Designing a minibinder for a Bacteroidales KilA-N DNA-binding domain-containing protein

Target sequence: MELQIIQNKIFEIRGMRVMLDFDLAELYQVETKNLKRAVKRNIERFPDDFMFELTADEWEILRCNFGTSNWGGTRYMPFAFTEQGIAQLSSVLNSSLAIQVNISIIRAFVTLRKYALGYAELNQKLETFMLETNMQFNEIYQALTELASTREQDDKPRKRIGYIQNEDEEQ

Starting binder: NLEEEIARLESEQARVNAQIDEVFDDYKQGKISMFEAYERILPLEDELIDLQAEEIIARLKLRLQQQ

Co-folded model of the target and the binder:
């Protein structure tokens, strides 16, 4: 719920997962200008792999691909914060909400990392298993589908999640 | 024997999840910074991912035995 809202605010720029200053300001319930000022006053704590300012080209690409009607209006480019940068940002903000927001942000990044790394790790093990057992992909897929069906099925009518492979189809 | 391996893997996952909960509890109590919490969480989550992948393989092996 809150986790999905945060996940939707995570972008990949320069090969890194980042969140934008105005989205972080919204989560911390502070003004973006005050967030940016706190960072600038502590700029030595934000190396380039913690935080960077988007270029105009990067910002244009984001607006084209993910933009809403209200992403304009200022001539300043947003700051983008990596996972490490967000962790550092929490130390320079004086927000009573920071603890719970920080935990939710950590969980969101960890969850996205799980999907990326979990697929890679599992795929490597599955490839090894297929070679050792001479199993074909269809046999593996059917067995994984059967394993997934033993999961507790709850709540949402049309929600099915395939954790094991990069296939999200019903079959 | 594969059933014992699966149970062991589930027990290890529970242990790692408890360690993750403890890191967040330490953070909530002010014992560690967010940066320290994040640094501790990453290797625990990596261990959890590996355990989950191993469990899936063990369950596939068990299914093959039962054919």
């Amino acid at each position: 719920m809150e986790l999905q809202i945060i996940q939707n605010k995570i972008f990949e720029i320069r090969g890194m997962r980042v969140m934008l200053d105005f989205d972080l300001a919204e989560l911390y319930q502070v003004e973006t200008k005050n967030l940016k000022r706190a960072v600038k006053r502590n700029i030595e704590r934000f190396p380039d792999d913690f935080m960077f300012e988007l270029t105009a080209d990067e910002w244009e690409i984001l607006r084209c691909n993910f933009g809403t009607s209200n992403w304009g209006g200022t001539r300043y480019m947003p700051f983008a914060f990596t996972e490490q940068g967000i962790a550092q940002l929490s130390s320079v903000l004086n927000s009573s909400l920071a603890i719970q927001v920080n935990i939710s942000i950590i969980r969101a990044f960890v969850t996205l990392r799980k999907y990326a790394l979990g697929y890679a790790e599992l795929n490597q093990k599955l490839e090894t298993f297929m070679l050792e057992t001479n199993m074909q992909f269809n046999e593996i897929y059917q067995a994984l589908t059967e394993l997934a069906s033993t999961r507790e099925q709850d709540d949402k009518p049309r929600k099915r999640i395939g954790y094991i492979q990069n296939e999200d189809e019903e079959q | 024997n594969l059933e014992e391996e699966i149970a062991r893997l589930e027990s290890e996952q529970a242990r790692v999840n408890a360690q993750i909960d403890e890191v967040f509890d330490d953070y909530k109590q002010g014992k560690i910074s967010m940066f320290e919490a994040y640094e501790r969480i990453l290797p625990l989550e990596d261990e959890l991912i590996d355990l989950q992948a191993e469990e899936i393989i063990a369950r596939l092996k068990l299914r093959l035995q039962q054919q």

Nothing here is measured in a laboratory: every structure and outcome is a computed prediction.

1. Problem: Which is predicted to bind more tightly, the D21A+Y27R+E45I variant or its parent, the starting binder? Solution: The parent, by far. In helix 1, D21 has no steady contact, while Y27 lies against target I99, N102 and I103 and hydrogen-bonds to N102. E45, in helix 2, touches target V110. The variant cannot be placed reliably and is dropped. Arginine may suit the largely nonpolar patch poorly, but no substitution is tested alone.

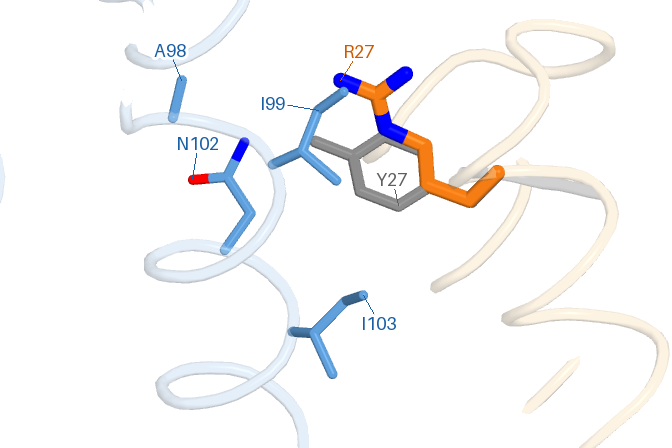
Y27R laid onto the parent's pose near target I99, N102 and I103, with the old side chain gray, the new one orange and target residues blue. Each close-up shows one of several predicted models, with close polar atoms joined by dashes; a bond that most other predictions lack is treated as absent in the text.

2. Problem: Does F35M leave predicted binding better or worse? Solution: Better, and the variant becomes the parent. F35, in helix 2, rests on target F50, Q84 and A87. Methionine keeps Q84 and A87 but loses F50, and binder R59 now approaches the like charge of target R151. These contacts do not explain the gain, though a flexible nonpolar chain may fit more easily than a rigid ring.

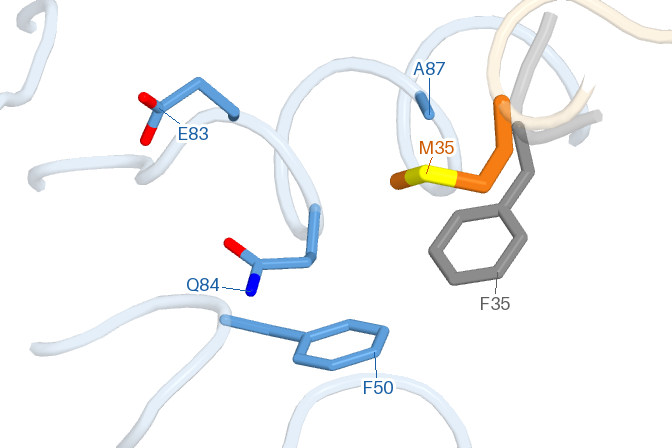
F35M with target F50, E83, Q84 and A87.

3. Problem: Is F24L+Y38R+I56W deleterious to predicted binding? Solution: Yes, severely, so the parent stays. F24 in helix 1 covers target I103, I106 and R107. In helix 2, Y38 hydrogen-bonds to target E83 and touches I106 and V110, while I56 meets target L122 and I161. No dependable pose remains. Losing the aromatic rings or crowding position 56 could each be responsible.

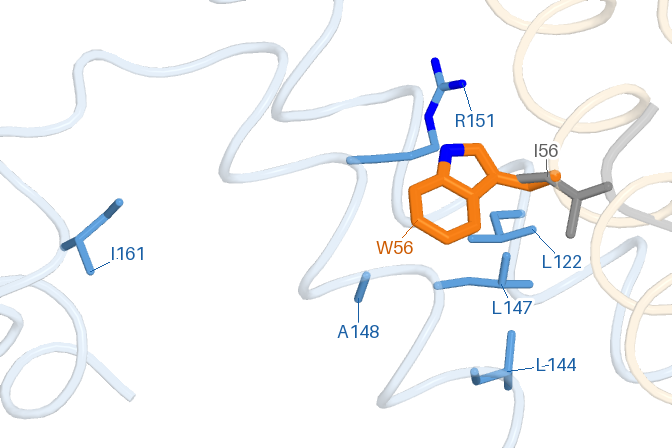
I56W with target L122, L144, L147 and I161.

4. Problem: Does P43K+D50K+Q52E raise, lower or preserve predicted binding? Solution: It raises it, and all three substitutions, each in helix 2, carry forward. Position 43 has no steady contact before or after, though removing proline may steady the helix. D50 forms a salt bridge with target K125 but sits near the like-charged E121, whereas K50 only grazes them. Q52 hardly reaches target K114, but E52 forms a salt bridge with it. Binder I41 also gains target I106, and L64 gains target I140. The new bridge plausibly helps, but its share is unknown.

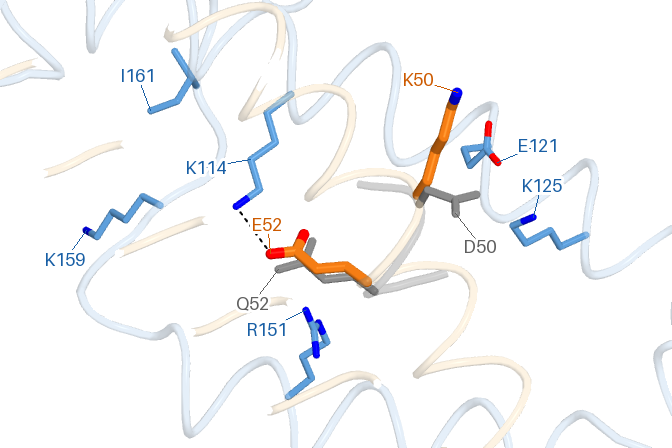
Q52E and D50K with target K114, E121 and K125.

5. Problem: Would you expect M34V+D46G+R63E to help the binder engage the target? Solution: No, it is predicted to hinder engagement and is discarded. All three positions lie in helix 2. The shorter V34 keeps target A87 and N102 but misses I106. G46 gives up the salt bridge to target R113, and glycine tends to loosen helices. R63 pairs with target E146 and touches L147, whereas E63 sets one negative charge beside another. Any of these could contribute.

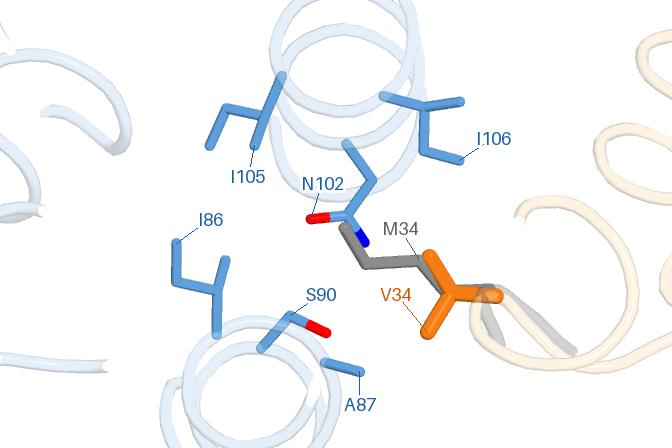
M34V with target A87, N102 and I106.

6. Problem: Does E52Q+A53D+R63L make the binder less effective in the prediction? Solution: Yes, less effective, and the parent is kept. Along helix 2, Q52 loses the salt bridge to target K114. A53 fits against target E121 and K125, while D53 touches L122 and K125 but brings its negative charge near E121. L63 contacts target A143 and E146 without arginine's salt bridge. Poorer charge matching is a likely cause.

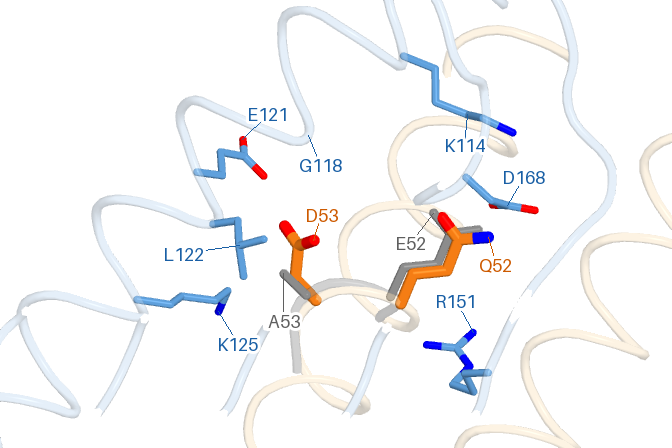
A53D and E52Q with target K114, E121, L122 and K125.

7. Problem: Which has the tighter predicted binding, F24G+E45R+K50E or the parent? Solution: The parent, by a wide margin, so it stays. The variant has no credible placement. G24 removes the ring covering target I103, I106 and R107. R45 replaces the glutamate on target V110 with a positive charge close to target K114. E50 returns an acid to the vicinity of target E121 and K125. Lost packing and repulsion are both possible explanations.

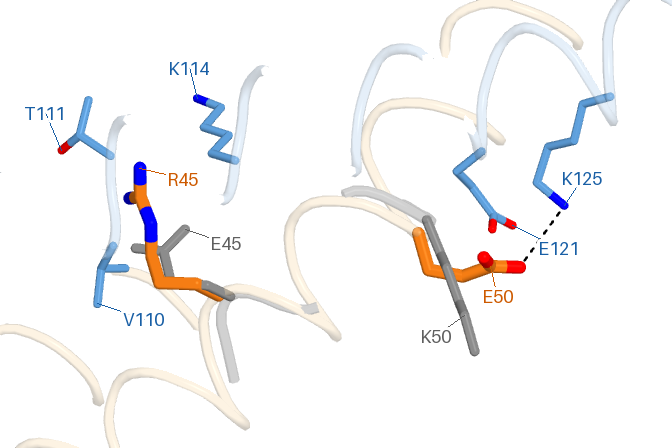
E45R and K50E with target V110, K114, E121 and K125.

8. Problem: Is predicted binding better or worse with E54D? Solution: Neither; it looks about equal, and E54 is retained. This helix 2 glutamate leans on target K125. The shorter aspartate forms a salt bridge with that lysine, while binder L64 loses target I140. A new salt bridge need not bring a net gain, perhaps because water competes for both charges.

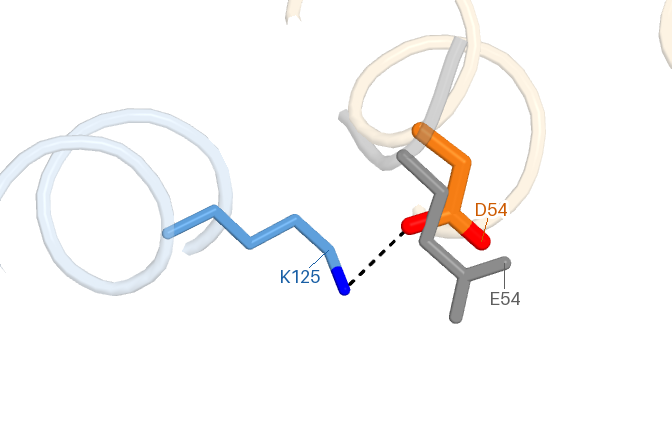
E54D with target K125.

9. Problem: Is I41D+E52R+L64I predicted to harm binding? Solution: Yes, greatly, and it is set aside. In helix 2, I41 touches target I106 and V110, while D41 keeps only I106 and puts a charge against that nonpolar side chain. R52 exchanges the salt bridge with target K114 for a like-charge approach to target R151. I64 holds target F129 and M135 but misses I140 and A143, which leucine reaches. Packing and charge pairing probably both suffer.

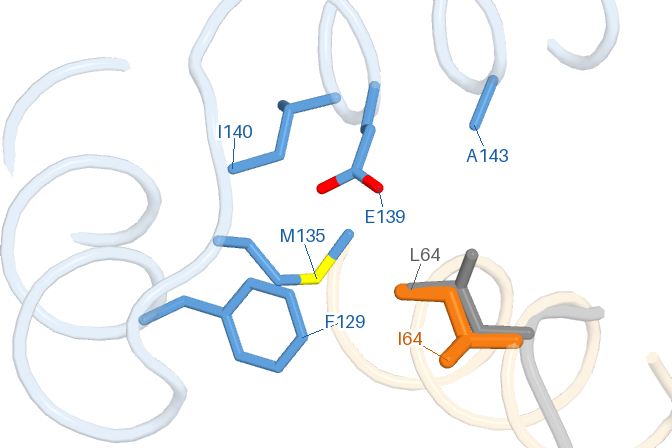
L64I with target F129, M135, I140 and A143.

10. Problem: Does I41W+I57E+R63I raise, lower or preserve computed binding? Solution: It lowers it sharply, leaving the parent in place. No reliable complex emerges from these helix 2 substitutions. Tryptophan may be too large where I41 meets target I106 and V110. Glutamate adds charge where I57 lies against target K125 and L126, and isoleucine cannot reproduce the salt bridge from R63 to target E146. Their separate effects are unresolved.

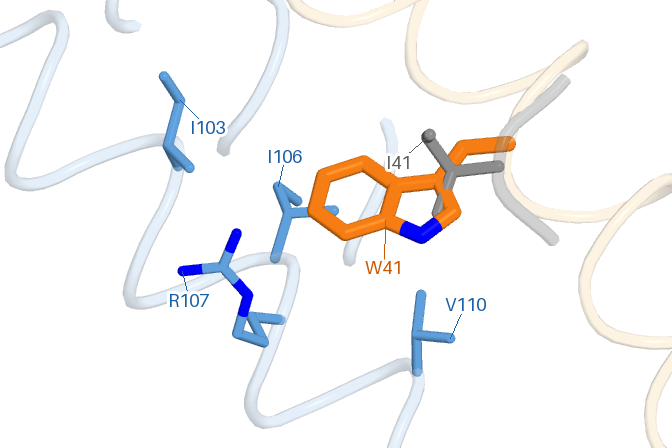
I41W with target I103, I106, R107 and V110.

11. Problem: Should Y27V+K28A+E45L help the binder engage the target? Solution: Yes, it is predicted to help, and this variant becomes the parent. In helix 1, V27 keeps target I103 but gives up I99 and the hydrogen bond to N102, while A28 only brushes the I103 that lysine rests on. In helix 2, E45 touches target V110, whereas L45 also reaches R113 and K114. Leucine may suit the valine and the nonpolar stems of those basic residues. Isoleucine at 45 accompanies a large loss in trial 1, so either shape or the other substitutions matter too. The gain comes despite binder D46 losing its salt bridge to target R113.

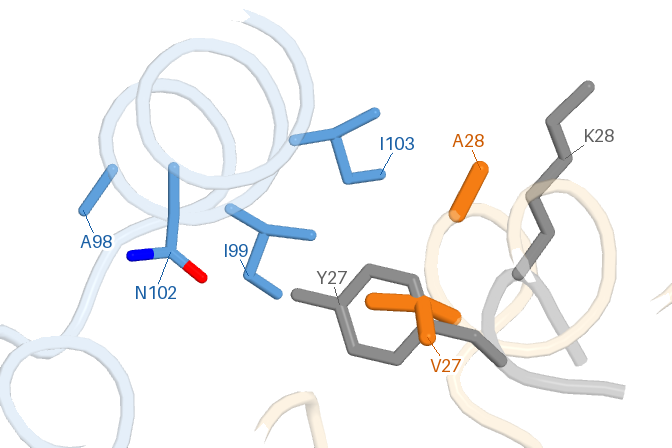
Y27V and K28A with target I99, N102 and I103.

12. Problem: Does D21I+I57E+L60Y render the binder less effective in the prediction? Solution: Yes, much less, and it is rejected. D21 in helix 1 only skims target R107. In helix 2, I57 contacts target L122, K125 and L126, and L60 nestles among target F129, I140, A143 and L144. The variant has no trustworthy pose. A charge at 57 or a larger, hydroxyl-bearing ring at 60 could disrupt this nonpolar surface. I57E also appears in trial 10, again with other substitutions.

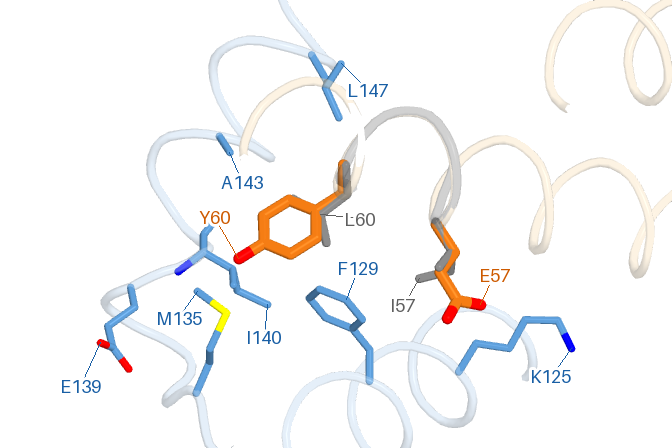
L60Y and I57E laid onto the parent's pose near target K125, F129, I140 and A143.

13. Problem: Which is expected to bind more tightly, the N1S variant or the parent? Solution: Neither; they look equivalent, and N1 stays. At the binder's N-terminal loop, neither residue makes steady contact with the target, which fits the neutral result. Binder Y38 gains a hydrogen bond to target R113 without evident benefit.

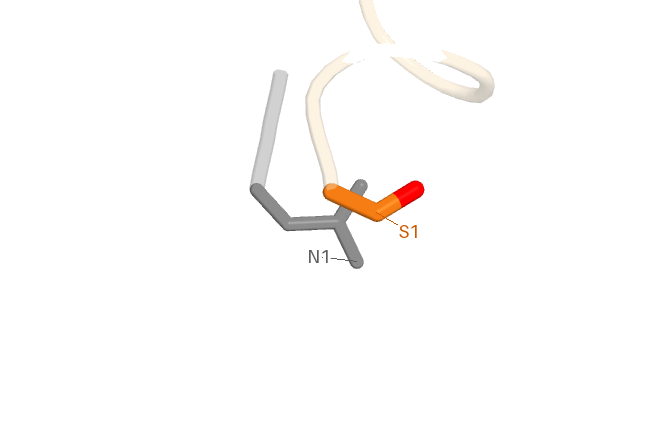
N1S, with no target residue close enough to be drawn.

14. Problem: Does F24L+M35D+Y38A leave modelled binding better or worse? Solution: Far worse, so the parent stands. No convincing pose is found. Leucine replaces the F24 ring on target I103, I106 and R107. Aspartate puts a charge where M35 now touches target F50, A87 and Q88. Alanine cannot supply the hydrogen bond from Y38 to target E83, and probably loses its packing on Q84 and A87. Neighboring contacts may be failing together.

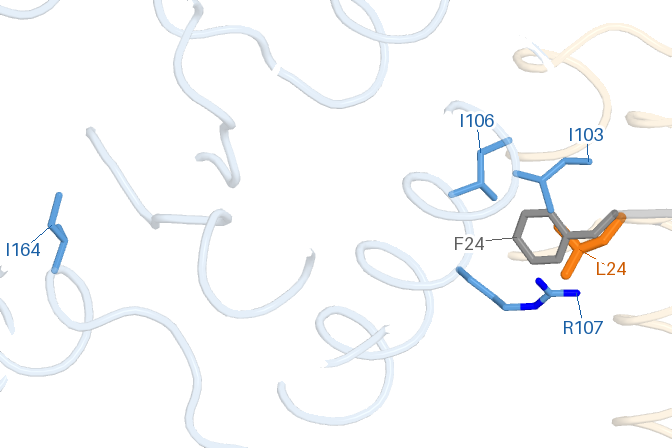
F24L with target I103, I106 and R107.

15. Problem: Is F24L+M35D+Y38H deleterious to predicted binding? Solution: Yes, strongly, and it too is dropped for the parent. It differs from trial 14 only at position 38. Histidine offers a polar ring but has less reach than tyrosine toward target E83, and a reliable pose is still missing. Either histidine is an inadequate replacement, or F24L+M35D does enough damage to mask its effect.

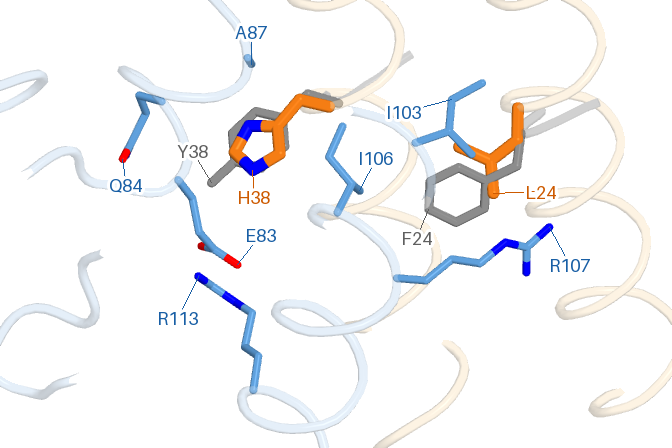
Y38H and F24L with target E83, Q84, A87, I103, I106 and R107.

16. Problem: Does I20K+F24L+I56V raise, lower or preserve predicted binding? Solution: It lowers it, and the parent is retained. Position 20 in helix 1 has no steady contact with either side chain. V56 still touches target L122, although binder L60 loses target L144. L24 keeps target R107 but loses I103 and I106, a plausible cause of the decline. The pose survives, suggesting that the other substitutions contribute to the larger losses in trials 3, 14 and 15.

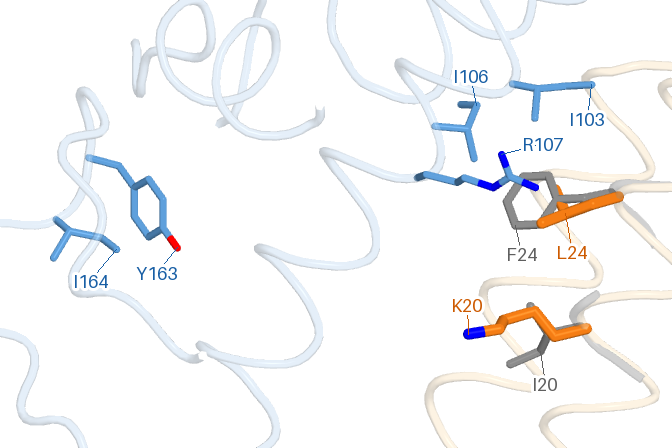
F24L and I20K with target I103, I106 and R107.

The best design overall comes from trial 11. It carries Y27V+K28A+F35M+P43K+E45L+D50K+Q52E, has a confidently modelled interface and is predicted to bind far better than the starting binder.

Final binder: NLEEEIARLESEQARVNAQIDEVFDDVAQGKISMMEAYERILKLLDELIKLEAEEIIARLKLRLQQQ

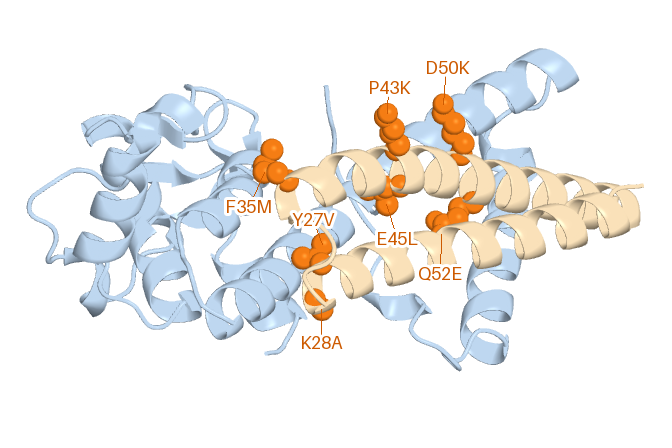
The whole final complex, with the target pale blue, the binder pale orange and the side chains that differ from the start as orange spheres.

What does this target want? The predictions favor a long, mostly nonpolar binding face, although grouped substitutions leave most individual preferences uncertain. At one end, they favor binder F24 over target I103, I106 and R107, methionines at 34 and 35 around target A87, and Y38 hydrogen-bonded to target E83. A small nonpolar residue can serve at 27.

In the middle, they favor medium-sized aliphatic side chains: binder I41, L45 and I49 along target V110, K114 and L117, with a small A53 beside target E121. At the far end, binder I56, I57, L60 and L64 cover the surface formed by target L122, L126, F129, M135 and L144. The favored charge pairs are binder E52 with target K114 and binder R63 with target E146.

The predictions argue against shrinking F24, replacing Y38, putting acids at 35, 41, 53 or 57, adding bulky rings at 41, 56 or 60, and removing or reversing the charges at 52 and 63. Among the substitutions tested alone, only F35M improves predicted binding, while N1S and E54D make little difference.